# A minibinder against a transglycosylase SLT domain

The target is a transglycosylase SLT domain-containing protein from a Chloroflexota bacterium, and the sequence used here may be just one domain of it. The site of interest spans loops and short helical stretches, mixing charged side chains with nonpolar ones.

Target sequence: MVLAEPRLREVLRAAGWPRSELDNAVTIAFHESRWNPRAINSDDPSGGSYGLFQINGWWKYFGEDEVGERFDPVLAVRPLYNARYALRIWRKSGWKPWSTKRFI

Starting binder, 94 residues: SEEEEREYEEADEIIKEYYPSFDKKGRRKMMAAFLEGGVFPFSDEGKKVLKAVLKEHKKDPTEESLRKVLKKFGVSESKQEKVIKNVFAVVKSQ

Structure prediction before any mutation:
Amino acid sequence: MVLAEPRLREVLRAAGWPRSELDNAVTIAFHESRWNPRAINSDDPSGGSYGLFQINGWWKYFGEDEVGERFDPVLAVRPLYNARYALRIWRKSGWKPWSTKRFI
Amino acid sequence: SEEEEREYEEADEIIKEYYPSFDKKGRRKMMAAFLEGGVFPFSDEGKKVLKAVLKEHKKDPTEESLRKVLKKFGVSESKQEKVIKNVFAVVKSQ
Repeated sequence: MVLAEPRLREVLRAAGWPRSELDNAVTIAFHESRWNPRAINSDDPSGGSYGLFQINGWWKYFGEDEVGERFDPVLAVRPLYNARYALRIWRKSGWKPWSTKRFI
Repeated sequence: SEEEEREYEEADEIIKEYYPSFDKKGRRKMMAAFLEGGVFPFSDEGKKVLKAVLKEHKKDPTEESLRKVLKKFGVSESKQEKVIKNVFAVVKSQ
């Protein structure tokens, strides 16, 4: 089910996103998944893109080295898991991995 | 959430029914096979697709048989190919 914005903000706060970034994260998630935590783009040759932030399957293989934890696609459709993993990426690189940053 | 866990457990029970020799890791790989192929296996409709594909694979483990099942559920041709490839890979790895 697509999340309403207030629920998405609750998920982002529970995941640990800083207040200063909540508006940006809401905007990025909209352009990535339209706030659908079950969004899957399987056409990506790198192993697909998953959930609220469309996290790439590349992180399944490189996440341990890059952010200390492998990305798990089975959990990726859970809103809280996806938002927490996106935060790990954001803490390392900011919004650089998301081309949708052009909207913030 | 409790609903997410219930949906997961229901999909797990479906896989266990058709592949009782798979351990928890193998069953998780089967869930990933559908997800990575673009078919969400945890919804009510997705569990029907999951069950039908696994049932058919046990009966007639060919790409053509699985393609017919996925087509019947309206799964696009590109997703059919990915799911089929992934399912065979998981079964082979077990």

Every structure and binding effect described here is computed, and none is measured. Each mutant is built on, and compared with, the baseline, meaning the best design so far.

## The binder's first two helices and the following loop

The starting binder has no reliably modelled position on the target, so its residues have no assignable contacts. The first mutant has tryptophan in place of Glu4, in the first helix, and arginine in place of Leu35, in the second. Predicted affinity goes down. The docking remains uncertain and offers no explanation.

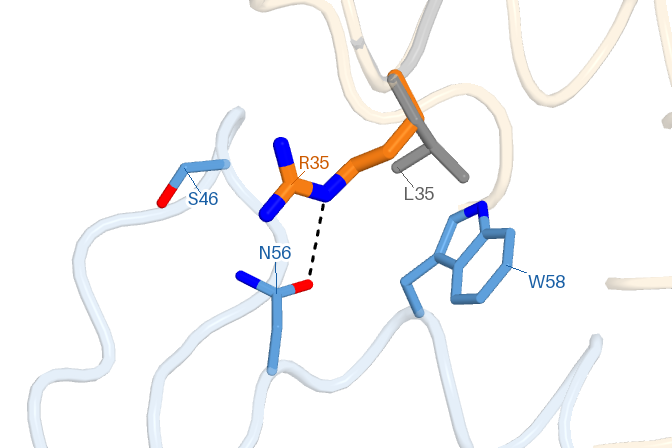
Arginine in place of Leu35 near target Ser46, Asn56 and Trp58, with the old binder overlaid on the new pose; in close-ups the old side chain is gray, the new one orange and target residues blue. Throughout, dashed lines are the polar contacts of just the one model drawn; the discussion ignores those that don't recur across predictions.

Another mutant has leucine in place of Ala32, in the second helix, and tryptophan in place of Phe40, in the following loop. The pair compromises predicted affinity. Both side chains are bulkier, but with no trustworthy pose neither can be blamed.

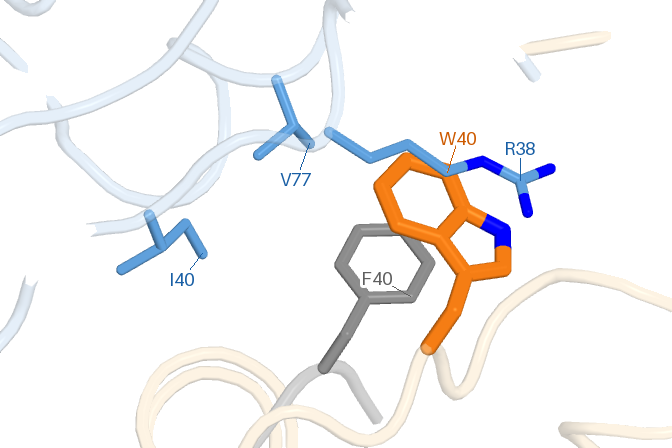
Tryptophan in place of Phe40, with target Arg38, Ile40 and Val77.

Glutamate in place of Tyr8 exchanges an aromatic ring for a charge in the binder's first helix. Introduced into this binder, it is a predicted setback. The complex is again too uncertain to show why.

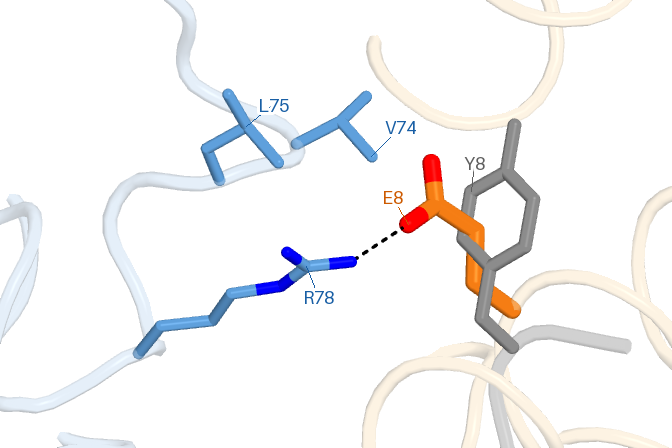
Glutamate in place of Tyr8, with target Val74, Leu75 and Arg78.

In the binder's loop, leucine in place of Gly38 comes with tyrosine in place of Phe40. Predicted affinity for this mutant falls, and no dependable pose emerges. The starting design remains the baseline.

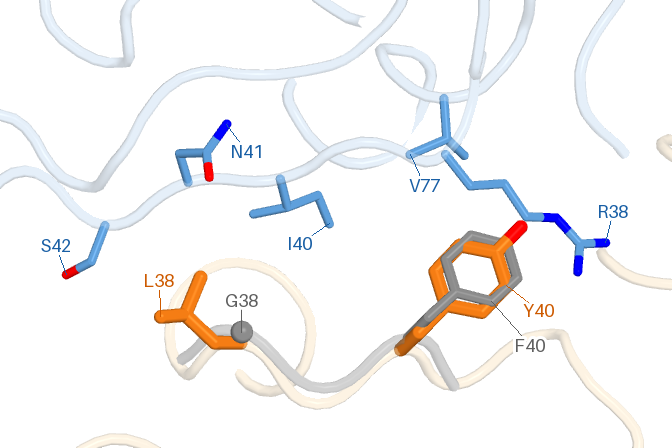
Leucine in place of Gly38 and tyrosine in place of Phe40, with target Arg38, Ile40, Asn41, Ser42 and Val77.

Aspartate in place of Phe40 puts a short acidic side chain in the same loop. The mutation greatly boosts predicted affinity and is carried forward. The binder now has a credible pose, in which Asp40 forms a salt bridge with target Arg38. Pairing with that positive charge probably helps fix the binder's position, as the uncharged rings tried here could not.

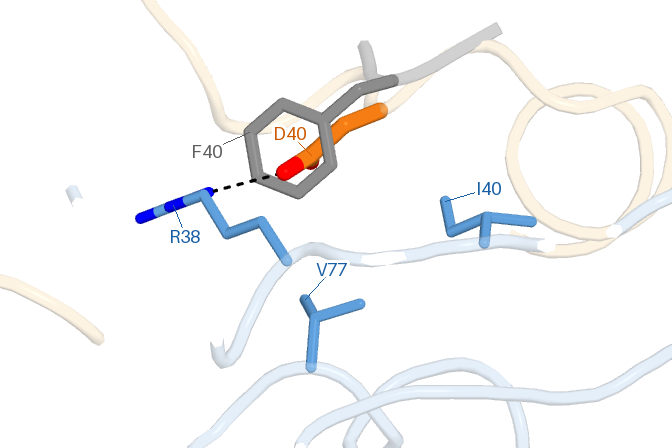
Aspartate in place of Phe40, with target Arg38, Ile40 and Val77.

## The face around target Tyr50, Pro73 and Val74

In the binder's second helix, Leu35 rests against target Val74 and Val77, while Glu36 lies along target Lys60 and pairs with its charge. The next mutant has methionine in place of Leu35 and aspartate in place of Glu36. Together they are a large predicted improvement, and both join the baseline.

Met35 nestles against target Tyr50, Pro73 and Val77 and makes a backbone hydrogen bond to that tyrosine. Asp36 keeps the salt bridge and adds contact with target Pro73. A flexible methionine and a shorter acid may let the helix sit more snugly, though their contributions cannot be separated here.

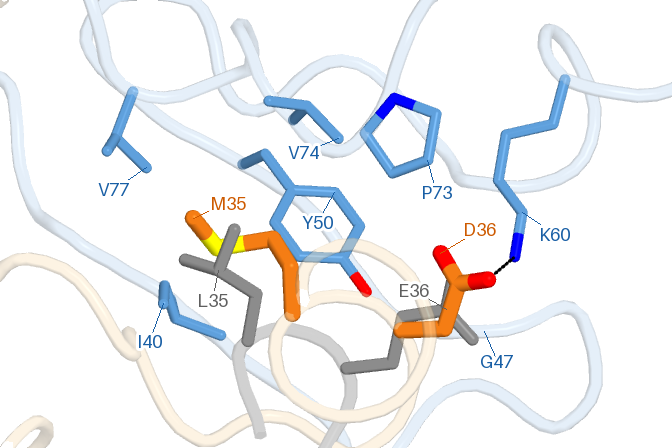
Methionine in place of Leu35 and aspartate in place of Glu36, with target Tyr50, Lys60, Pro73, Val74 and Val77.

Binder Ala32 leans on target Pro73, and binder Gly38 only grazes target Ile40 and Ser42. With proline in place of Ala32 and arginine in place of Gly38, predicted affinity drops steeply. The binder docks differently: its new arginine pairs with target Asp65, and its proline brushes target Pro45 and Tyr61. Either mutation could have upset the previous arrangement, and the baseline is retained.

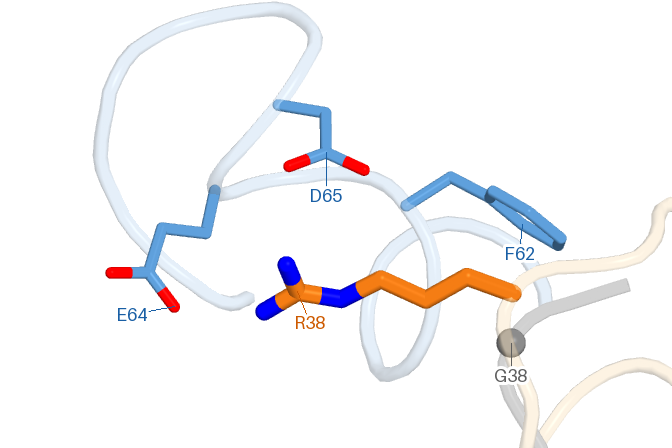
Arginine in place of Gly38 near target Phe62, Glu64 and Asp65, with the old binder overlaid on the new pose.

Glutamate in place of Tyr8 is tried again, on a baseline in which the tyrosine lies against target Val74. The mutation compromises predicted affinity and is dropped. Glu8 forms a salt bridge with target Arg78, but an exposed charge pair apparently does not repay the loss of a ring covering a nonpolar side chain.

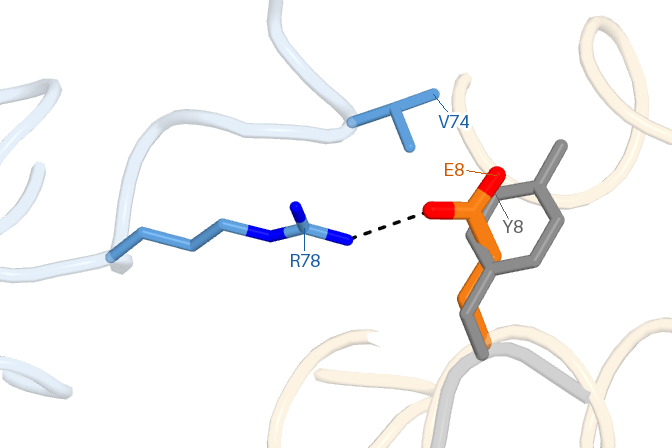
Glutamate in place of Tyr8, with target Val74 and Arg78.

Proline in place of Ala32 is next tested alone, at the binder's contact with target Pro73. It is a severe setback for predicted binding. Pro32 touches target Pro73 and Val74, while its neighbours shift: Met35 loses its hydrogen bond and meets target Ile40, and Asp36 hydrogen-bonds to target Tyr50. Proline lacks the amide hydrogen that a helix relies on, so distortion is a likely cause. It could also account for the earlier loss alongside arginine.

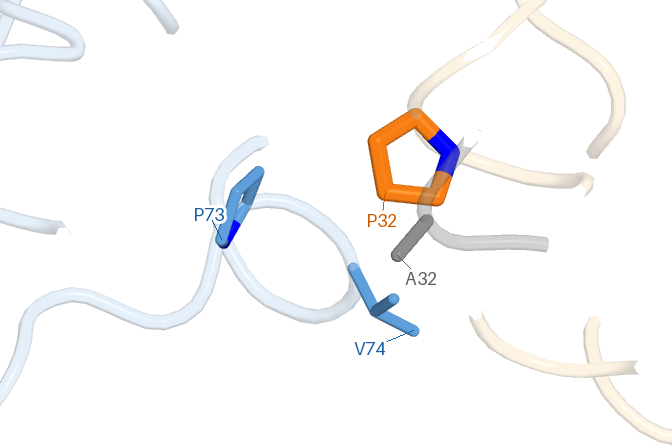
Proline in place of Ala32, with target Pro73 and Val74.

Binder Arg28, in the second helix, pairs with target Asp72 and lies against target Val74, while binder Asp40 pairs with target Arg38. Isoleucine in place of Arg28 and methionine in place of Asp40 remove both charges. Predicted affinity falls sharply, and the model no longer places the binder reliably. The salt bridges probably help orient it, although this mutant cannot show which matters more.

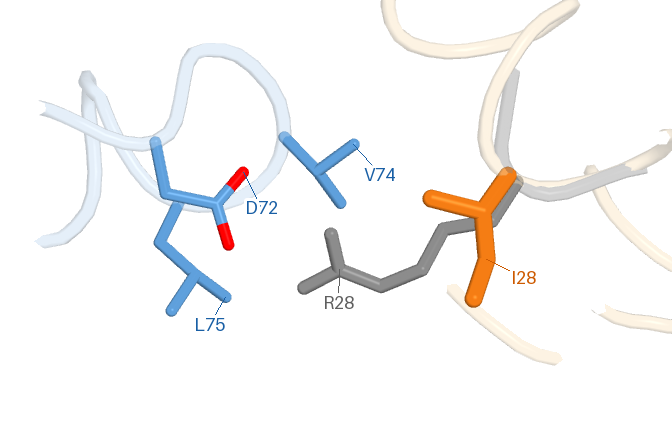
Isoleucine in place of Arg28 near target Asp72, Val74 and Leu75, with the mutant overlaid on the baseline's pose.

Binder Met35 sits against target Tyr50, Pro73 and Val77, and binder Phe42, in the loop, covers target Val74. The next mutant has valine in place of each. These mutations badly compromise predicted affinity and leave the docking uncertain. Smaller side chains may supply too little nonpolar surface at one position or both.

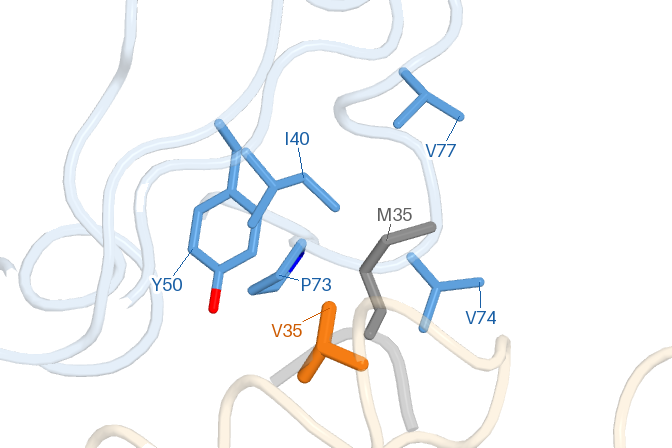
Valine in place of Met35, with target Ile40, Tyr50, Pro73, Val74 and Val77.

Valine in place of Met35 alone isolates one half of that pair. It is roughly neutral for predicted binding, and the baseline keeps methionine. Val35 still meets target Tyr50 and Pro73, without the hydrogen bond or the contact with target Val77. New contacts may compensate: binder Gly37 makes a backbone hydrogen bond to target Ser42, binder Lys82 settles against that serine, and binder Ser43 meets target Arg38. The preceding loss therefore points to the removal of Phe42, alone or in combination.

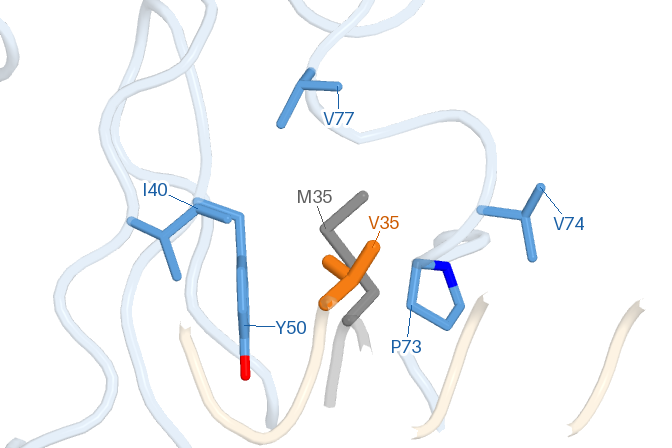
Valine in place of Met35 as a single mutation, with target Ile40, Tyr50, Pro73, Val74 and Val77.

Tyrosine in place of Phe42 adds just a hydroxyl to the binder's ring at target Val74. Predicted affinity goes down steeply, and phenylalanine stays. Tyr42 hydrogen-bonds to the valine's backbone, but the nonpolar contact is gone. Accommodating the hydroxyl may pull the ring out of position.

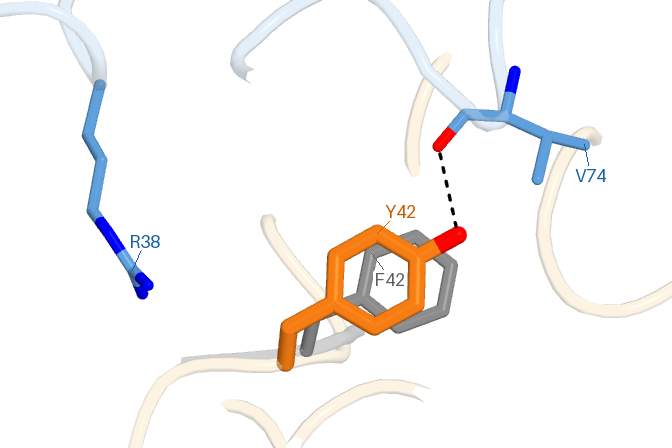
Tyrosine in place of Phe42, with target Arg38 and Val74.

Binder Glu4 rests against target Arg78. Glutamine in place of Glu4 is combined with glutamine in place of Phe42, the partner of target Val74. The pair heavily compromises predicted affinity, and no reliable pose remains. Losing the phenyl ring is a plausible cause, in keeping with the other mutants at position 42, but the lost charge at position 4 may contribute.

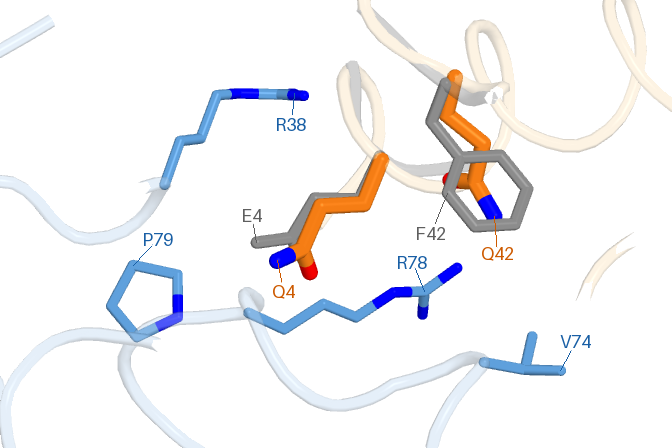
Glutamine in place of both Glu4 and Phe42 near target Arg38, Val74, Arg78 and Pro79, with the mutant overlaid on the baseline's pose.

## The target loop around Ser42

Lys82, in the binder's fifth helix, hydrogen-bonds to the backbone of target Ser42 and Asp44. Histidine in place of Lys82 is about neutral for predicted binding and is not carried forward. His82 only skims target Ser42, and binder Ala32 loses touch with target Pro73. The lysine's hydrogen bonds seem to be worth little, perhaps because water substitutes for them readily.

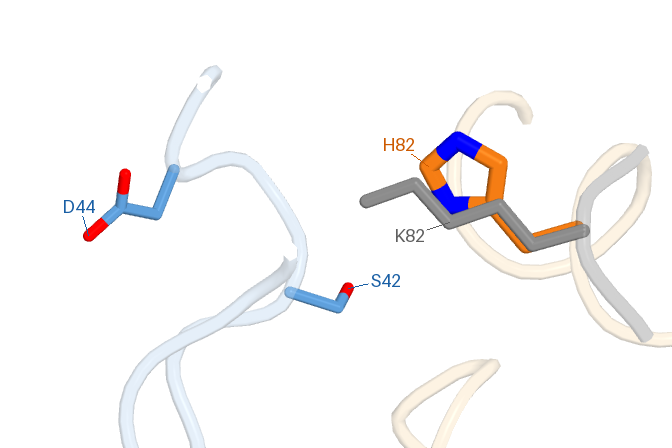
Histidine in place of Lys82, with target Ser42 and Asp44.

Binder Gly38 makes only glancing contact with target Ile40 and Ser42, and Lys79, in the binder's fifth helix, scarcely reaches that serine. With phenylalanine in place of Gly38 and glutamate in place of Lys79, predicted affinity goes up, and both mutations are kept.

Phe38 fits against target Ile40, Ser42, Gly47, Gly48 and Tyr50, while Glu79 lies against the serine and hydrogen-bonds to it. Binder Ala32 parts from target Pro73, and binder Met35 from target Val77. The ring probably fills space that glycine left empty, although the gain cannot be assigned to either mutation alone.

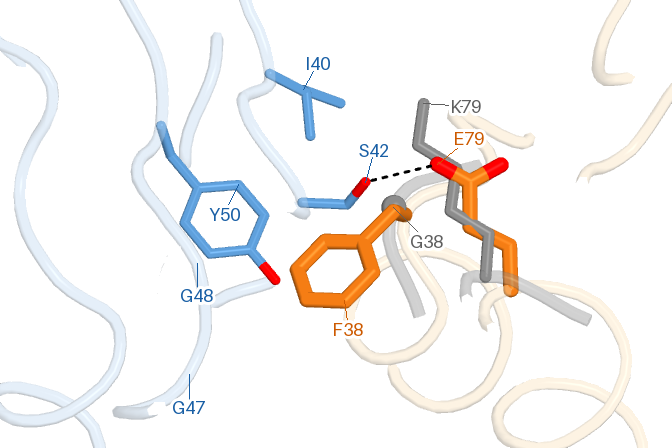
Phenylalanine in place of Gly38 and glutamate in place of Lys79, with target Ile40, Ser42, Gly47, Gly48 and Tyr50.

## The whole interface

That mutant is the best design overall. It differs from the start by Met35, Asp36, Phe38, Asp40 and Glu79, has a confidently modelled interface, and is predicted to bind far better.

Final binder sequence: SEEEEREYEEADEIIKEYYPSFDKKGRRKMMAAFMDGFVDPFSDEGKKVLKAVLKEHKKDPTEESLRKVLKKFGVSESEQEKVIKNVFAVVKSQ

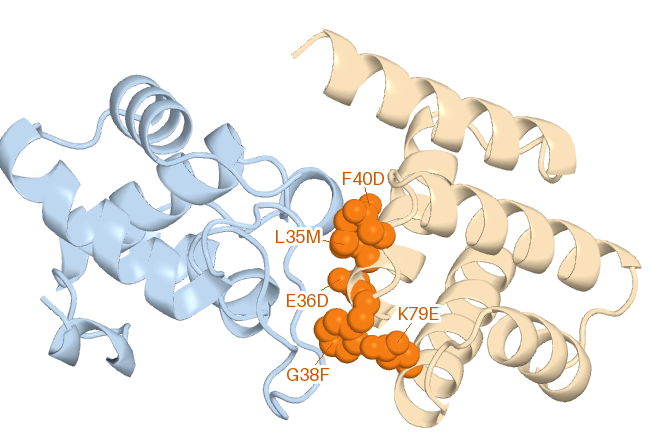
The final complex, with the target pale blue, the binder pale orange and the side chains that differ from the start as orange spheres.

The predictions favor nonpolar contacts framed by complementary charges. The clearest single gain comes from aspartate at binder position 40, facing target Arg38, which binder Glu7 also engages. Binder Asp36 pairs with target Lys60, and binder Arg28 with target Asp72, though neither is tested alone.

Target Val74 is best served by aromatic rings at binder positions 8 and 42, with phenylalanine strongly preferred to tyrosine at 42. Binder position 35 accepts methionine or valine against target Tyr50 and Pro73. Phenylalanine at 38 and glutamate at 79 are favored together beside the target's Ser42 loop, while position 82 tolerates lysine or histidine.

The predictions argue against proline in the second helix at position 32, against removing the charges at 28 and 40 together, and against giving up contact with target Val74 for a new hydrogen bond or salt bridge.